Client: The target is a DUF3168 domain-containing protein from the Telluria group: MTLEVKLTAILKAISPSTFADFAPTSTQRPYITYQQVGGDVIPTLADIAPDKENAEMQISVWADSRRDAKAVITAVEAALIAAQDLSARPISAPVSDYDADMERYCSRQDFSIWADR

The starting minibinder is: MVEGLLRDLRRAYRYLLENYGDDPRRVESDLSSFFFKFYMYFQRRVDKAGGETEEIRRDYRRVLNLYRAHLREYRARLRAR

A model of the two together, with the target as the first chain:
Amino acid sequence: MTLEVKLTAILKAISPSTFADFAPTSTQRPYITYQQVGGDVIPTLADIAPDKENAEMQISVWADSRRDAKAVITAVEAALIAAQDLSARPISAPVSDYDADMERYCSRQDFSIWADR
Amino acid sequence: MVEGLLRDLRRAYRYLLENYGDDPRRVESDLSSFFFKFYMYFQRRVDKAGGETEEIRRDYRRVLNLYRAHLREYRARLRAR
Repeated sequence: MTLEVKLTAILKAISPSTFADFAPTSTQRPYITYQQVGGDVIPTLADIAPDKENAEMQISVWADSRRDAKAVITAVEAALIAAQDLSARPISAPVSDYDADMERYCSRQDFSIWADR
Repeated sequence: MVEGLLRDLRRAYRYLLENYGDDPRRVESDLSSFFFKFYMYFQRRVDKAGGETEEIRRDYRRVLNLYRAHLREYRARLRAR
């Protein structure tokens, strides 16, 4: 299983409404989006694939209230730290934001995630 | 127009390098926050369009890839010190 498949399994256990990059219009809140914003490639010989995969993921929770967004991102952090099939570490504390146009709250957090290939 | 966003992201990166280049937590945190504002803008475009159009996906990918390139470049500079 790839790193992304392992990640999405964890996120979908918290909210089935979990999407890469963008959620469909009219997705019921709360929901989770994620995007890969970085990741290390371990240098090896050019034709030898590394046995570990790294990804830096920006994970966002969107909700009708600041409290709900915070509760879900906190559950995400706890689940990622507890996961046994990947190693995740928060790069930062959660950051709160608000989209006035769509009247939705966001809590986002960046994670460095490692998994076996 | 996505060209303005790309220009703003490049400008923000140059500014952070020039003024805070020795403070990696500041540079990486500020770059992440700046990118996220553009990400929110793209989510709004998706919502108003009723879905991901090819134009939105293409423009978003360009902005995302530039942010990733800046982060990679900055970390390479830190390693070279």

Consultant: All structures and outcomes here are computed predictions about the interface, not measurements.

Client: What happens with binder phenylalanine 35 to tyrosine and leucine 71 to lysine?

Consultant: The modelled interaction gets stronger, making this variant the parent sequence. Leu71 only grazes the target, whereas Lys71 forms a salt bridge with target Glu56 and a hydrogen bond to the Val37 backbone. Binder residue 35 rests against target Gln58 either way. Lysine seems the likelier contributor, though neither substitution is isolated.

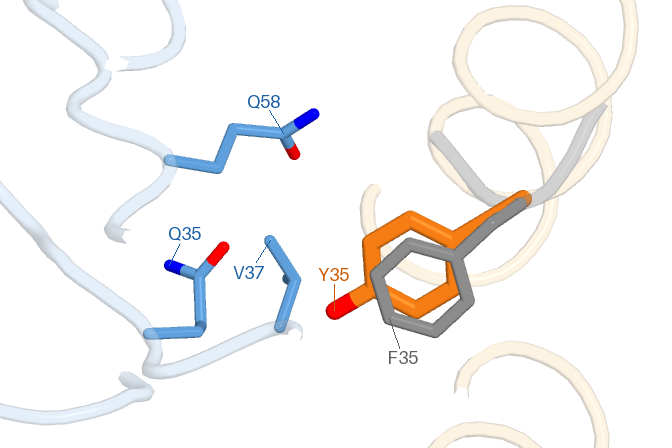
Phenylalanine 35 to tyrosine near target Gln35, Val37 and Gln58, with the old side chain gray, the new orange and target residues blue. In every panel, a dashed line is a polar contact in that particular model; the text counts only contacts that most of the models share.

Client: And tyrosine 39 to glutamine, arginine 44 to histidine, lysine 48 to glycine and tyrosine 60 to phenylalanine?

Consultant: A large predicted loss. Gln39 still bonds to the backbone of target Asp21 but lacks the ring's contacts with Phe22, Thr33, Gln35 and Trp62. His44 trades salt bridges to target Asp99 and Asp101 for a hydrogen bond to Asp99. Both changes plausibly hurt.

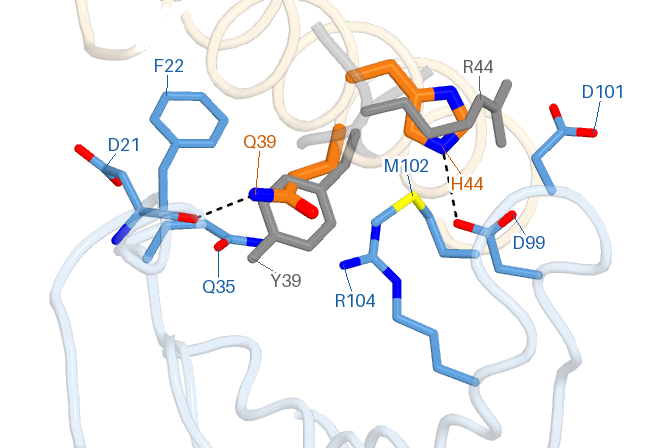
Tyrosine 39 to glutamine and arginine 44 to histidine near target Phe22, Asp99 and Asp101.

Client: What about lysine 48 to arginine, glutamate 52 to leucine, arginine 57 to tyrosine and tyrosine 60 to methionine?

Consultant: This variant comes out ahead in the prediction and becomes the parent sequence. Arg48 makes a salt bridge to target Asp101, which lysine hardly reaches. Leu52 and Met60 keep their predecessors' contact with target Phe22, whose ring may prefer these less polar neighbors. Tyr57 just brushes target Asp21.

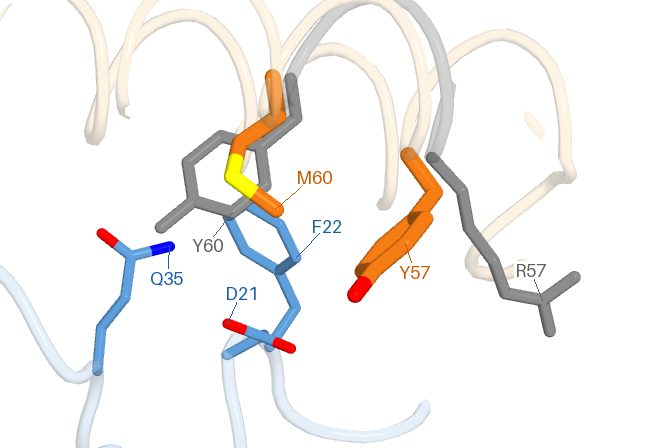
Tyrosine 60 to methionine and arginine 57 to tyrosine near target Asp21 and Phe22.

Client: Methionine 1 to glycine, with methionine 60 to tyrosine?

Consultant: It is expected to be a much weaker binder. Binder residue 1 makes no lasting contact either way, while Tyr60 keeps target Phe22 and adds a hydrogen bond to Asp21. Packing shifts elsewhere, but the contacts don't explain so large a drop.

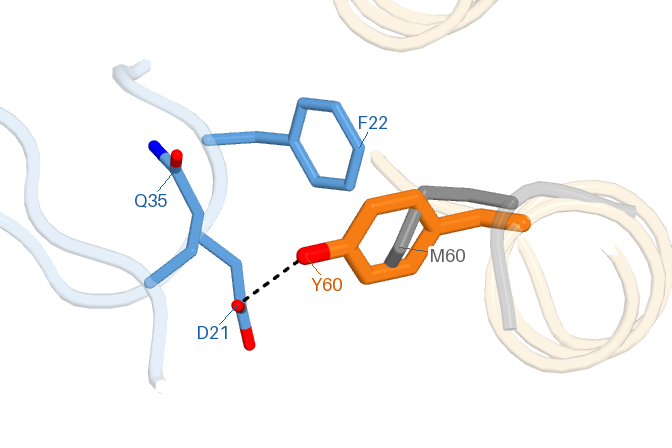
Methionine 60 to tyrosine near target Asp21, Phe22 and Gln35.

Client: Suppose those two substitutions come with arginine 48 to lysine and lysine 71 to leucine?

Consultant: The modelled interaction gets weaker than the parent sequence's. The salt bridges from binder positions 48 and 71 to target Asp101 and Glu56 disappear. Yet the drop is smaller than the previous variant's, so it cannot simply be blamed on them.

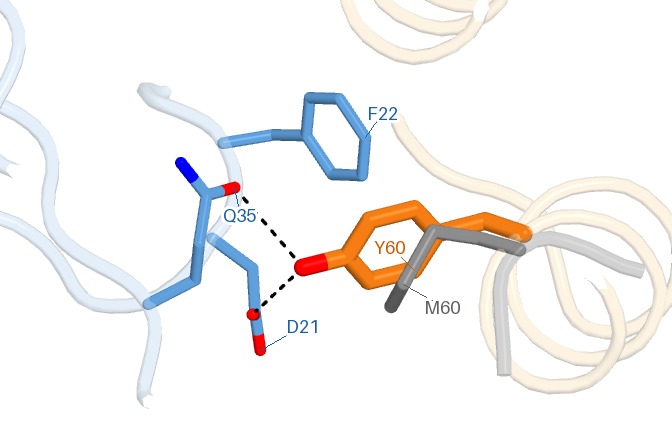
Methionine 60 to tyrosine beside target Asp21, Phe22 and Gln35.

Client: How about phenylalanine 42 to alanine and arginine 61 to glutamate?

Consultant: A predicted loss. Ala42 still meets target Phe22, but a methyl group presumably covers less of it than a ring does. Binder residue 61 has no stable target partner, although its charge reversal could also matter.

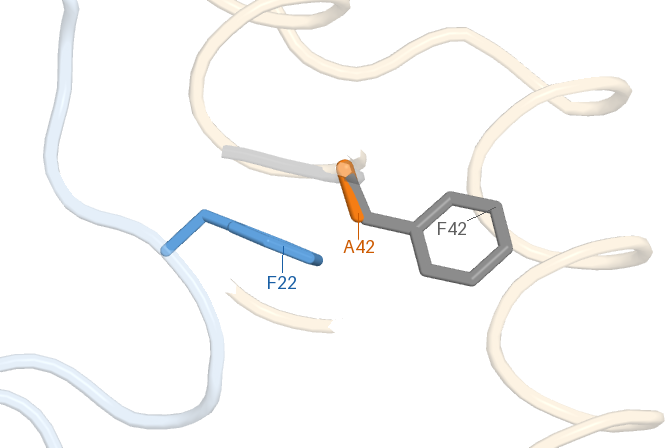
Phenylalanine 42 to alanine beside target Phe22.

Client: Leucine 52 to asparagine, leucine 64 to methionine, arginine 68 to tryptophan and arginine 75 to histidine?

Consultant: This comes out far behind in the prediction, with no reliable placement on the target. In the parent sequence, the leucines cover target Phe22, Gln35 and Val37, and the arginines pair with target Asp40 and Glu56. Losing nonpolar cover and positive charge together may be responsible.

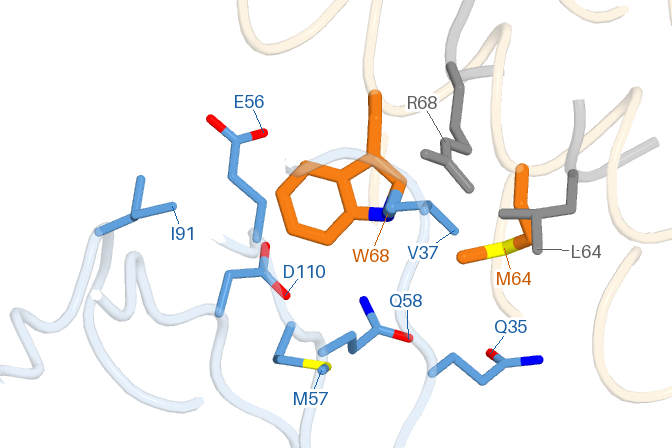
Arginine 68 to tryptophan and leucine 64 to methionine with target Gln35, Val37 and Glu56.

Client: What do leucine 5 to glutamine and methionine 60 to tyrosine do?

Consultant: The prediction is essentially unchanged, so the parent sequence stays. Binder residue 5 lies off the interface. Tyr60 again bonds to target Asp21, while binder Ser32 loses its bonds to target Arg108 and Asp110. Tyrosine at 60 therefore appears tolerable in some combinations.

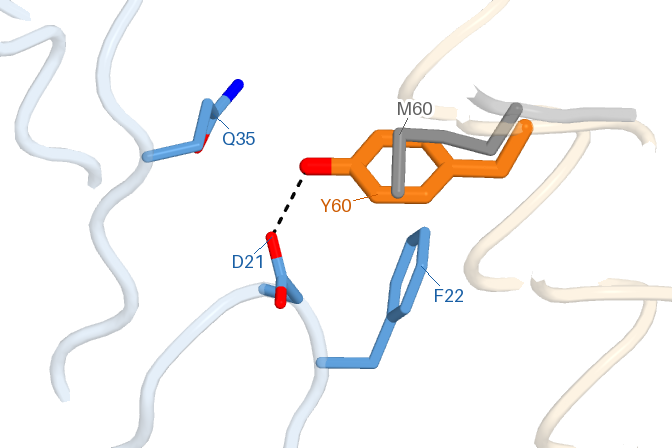
Methionine 60 to tyrosine with target Asp21, Phe22 and Gln35.

Client: And serine 32 to aspartate, valine 46 to alanine, lysine 71 to glutamate and arginine 72 to lysine?

Consultant: A large predicted loss, leaving the binding arrangement uncertain. Binder Ser32 and Lys71 normally engage target Asp110 and Glu56, so acids there would probably be repelled. Ala46 offers target Phe22 less surface, while Lys72 retains the charge that pairs with target Asp40.

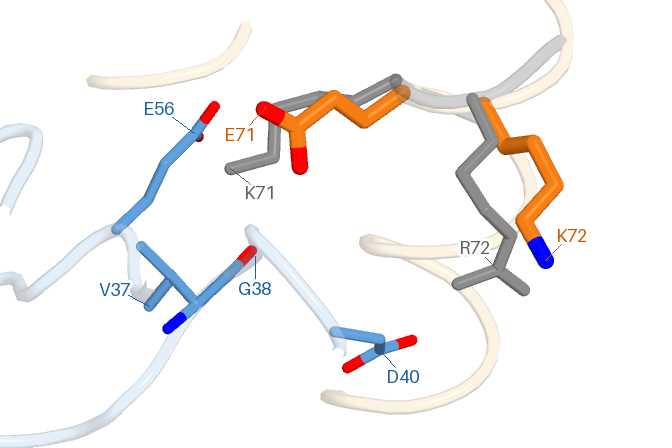
Lysine 71 to glutamate and arginine 72 to lysine, laid onto the parent sequence's pose near target Asp40 and Glu56.

Client: Tyrosine 39 to isoleucine and arginine 75 to isoleucine?

Consultant: The modelled interaction gets much weaker. Lacking a ring and hydroxyl, Ile39 loses the hydrogen bonds to target Asp21 and Thr33, leaves Trp62 and only skims Phe22. Ile75 gives up the salt bridge to target Glu56. Either loss could dominate.

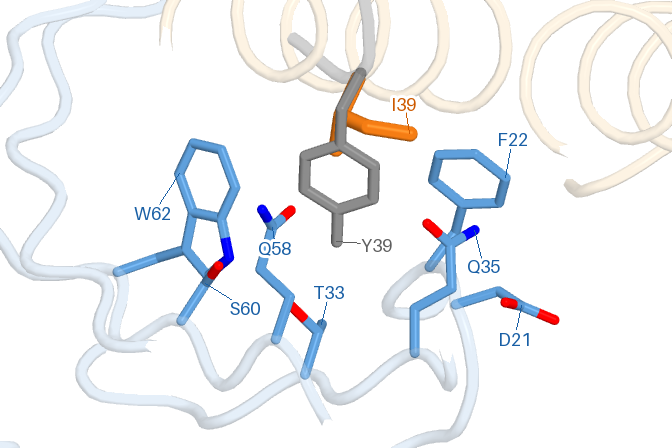
Tyrosine 39 to isoleucine among target Asp21, Phe22, Thr33 and Trp62.

Client: What about arginine 44 to aspartate and aspartate 47 to lysine?

Consultant: That is expected to be a far weaker binder, and it docks unconvincingly. Binder Arg44 pairs with target Asp99, and binder Asp47 with target Arg104. The swap preserves net charge but likely sets like charges together at both sites.

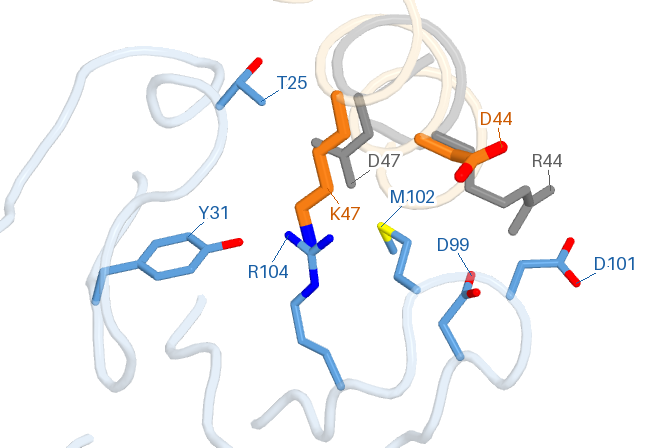
Arginine 44 to aspartate and aspartate 47 to lysine, laid onto the parent sequence's pose near target Asp99 and Arg104.

Client: Aspartate 47 to asparagine, glycine 50 to aspartate, methionine 60 to phenylalanine and arginine 68 to lysine?

Consultant: The predicted loss is large, with no dependable complex to inspect. Neutral Asn47 cannot keep the salt bridge to target Arg104, and replacing Gly50 may distort the loop that bonds to target Thr25. The other substitutions conserve the general chemistry facing target Phe22 and Asp40, but could still contribute.

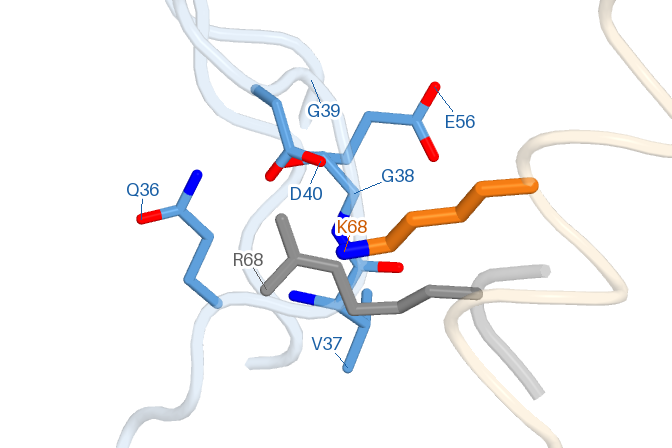
Arginine 68 to lysine, laid onto the parent sequence's pose near target Val37, Gly38 and Asp40.

Client: How do phenylalanine 36 to leucine and lysine 71 to asparagine fare?

Consultant: They come out far behind in the prediction, and the binder's position is unresolved. Phe36 nestles among target Gln58, Trp62, Cys106 and Arg108, a patch leucine may underfill. Short, neutral Asn71 cannot replace lysine's salt bridge to target Glu56.

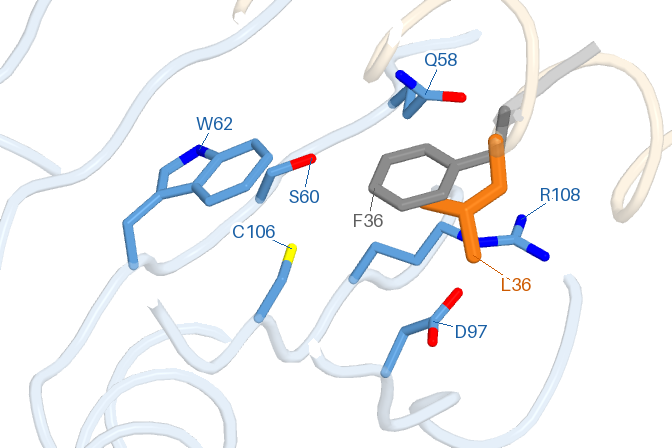
Phenylalanine 36 to leucine, laid onto the parent sequence's pose near target Trp62, Cys106 and Arg108.

Client: Methionine 40 to leucine, phenylalanine 42 to isoleucine, aspartate 47 to serine and leucine 64 to isoleucine?

Consultant: The modelled interaction gets far weaker. Binder residue 40 shifts from target Asp99 to Trp62, Ile42 keeps target Phe22, and Ile64 loses target Val37. Ser47 drops the salt bridge to target Arg104. Shape and charge may both be involved.

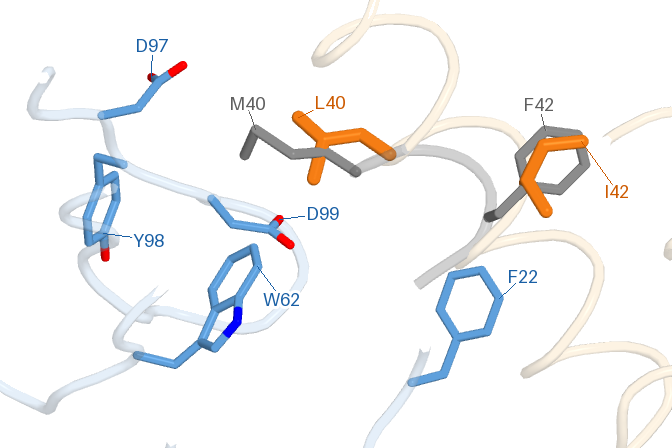
Methionine 40 to leucine and phenylalanine 42 to isoleucine near target Phe22, Trp62 and Asp99.

Client: And serine 33 to threonine, glycine 51 to glutamine, leucine 52 to phenylalanine and arginine 75 to tyrosine?

Consultant: A large predicted loss, without a trustworthy binding geometry. Bulkier residues might disturb the binder loop, where Gly51 bonds to target Thr25 and Leu52 covers target Phe22. Thr33 retains a hydroxyl for target Arg108, but Tyr75 lacks the charge for target Glu56.

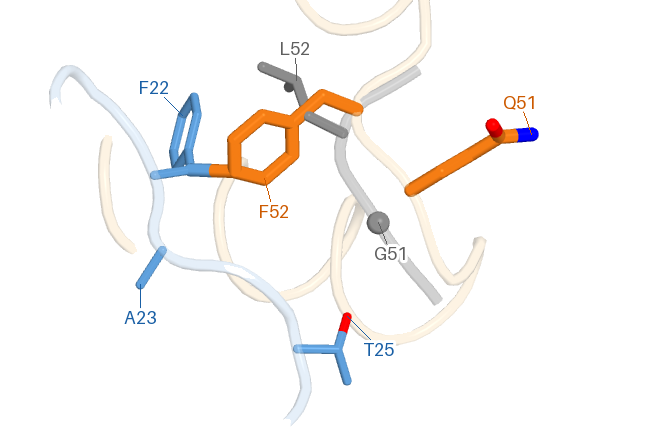
Leucine 52 to phenylalanine and glycine 51 to glutamine with target Phe22, Ala23 and Thr25.

Client: What about serine 33 to threonine, tyrosine 39 to tryptophan, glutamine 43 to histidine and lysine 71 to arginine?

Consultant: This is expected to be a much weaker binder. Thr33 and Arg71 keep their predecessors' partners, and His43 adds contacts with target Tyr31 and Trp62. Trp39 preserves the packing but loses the hydrogen bonds to target Asp21 and Thr33, suggesting, without proof, that tyrosine's hydroxyl matters.

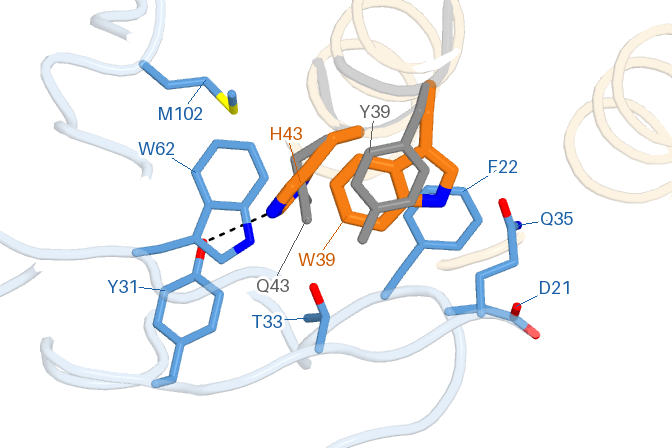
Tyrosine 39 to tryptophan and glutamine 43 to histidine near target Asp21, Tyr31, Thr33 and Trp62.

Client: Which design is best overall?

Consultant: The parent sequence carrying Tyr35, Arg48, Leu52, Tyr57, Met60 and Lys71, predicted to bind far more strongly than the start: MVEGLLRDLRRAYRYLLENYGDDPRRVESDLSSFYFKFYMYFQRRVDRAGGLTEEIYRDMRRVLNLYRAHKREYRARLRAR

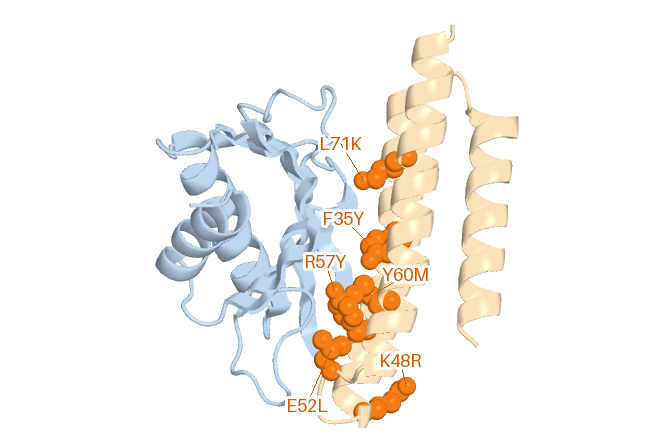
The final complex, with the target pale blue, the binder pale orange and substituted side chains as orange spheres.

Client: What does this target want from a binder?

Consultant: The predictions favor aromatics on the binder's second helix: Phe36 against the target's strands, and Tyr39 for both packing and hydrogen bonds. They favor surrounding target Phe22 with nonpolar binder residues Phe42, Val46, Leu52 and Met60, keeping small hydroxyl side chains at 32 and 33 for target Arg108, and keeping loop glycines 50 and 51 beside target Thr25.

They also favor locally matched charges: binder Arg44 and Arg48 opposite target Asp99 and Asp101, binder Asp47 opposite target Arg104, binder Arg68 and Arg72 opposite target Asp40, and binder Lys71 and Arg75 opposite target Glu56. Since substitutions come in groups, individual roles remain inferences, but the predictions discourage reversing or removing these charges, shrinking the central aromatics, or replacing Tyr39, even with a larger ring.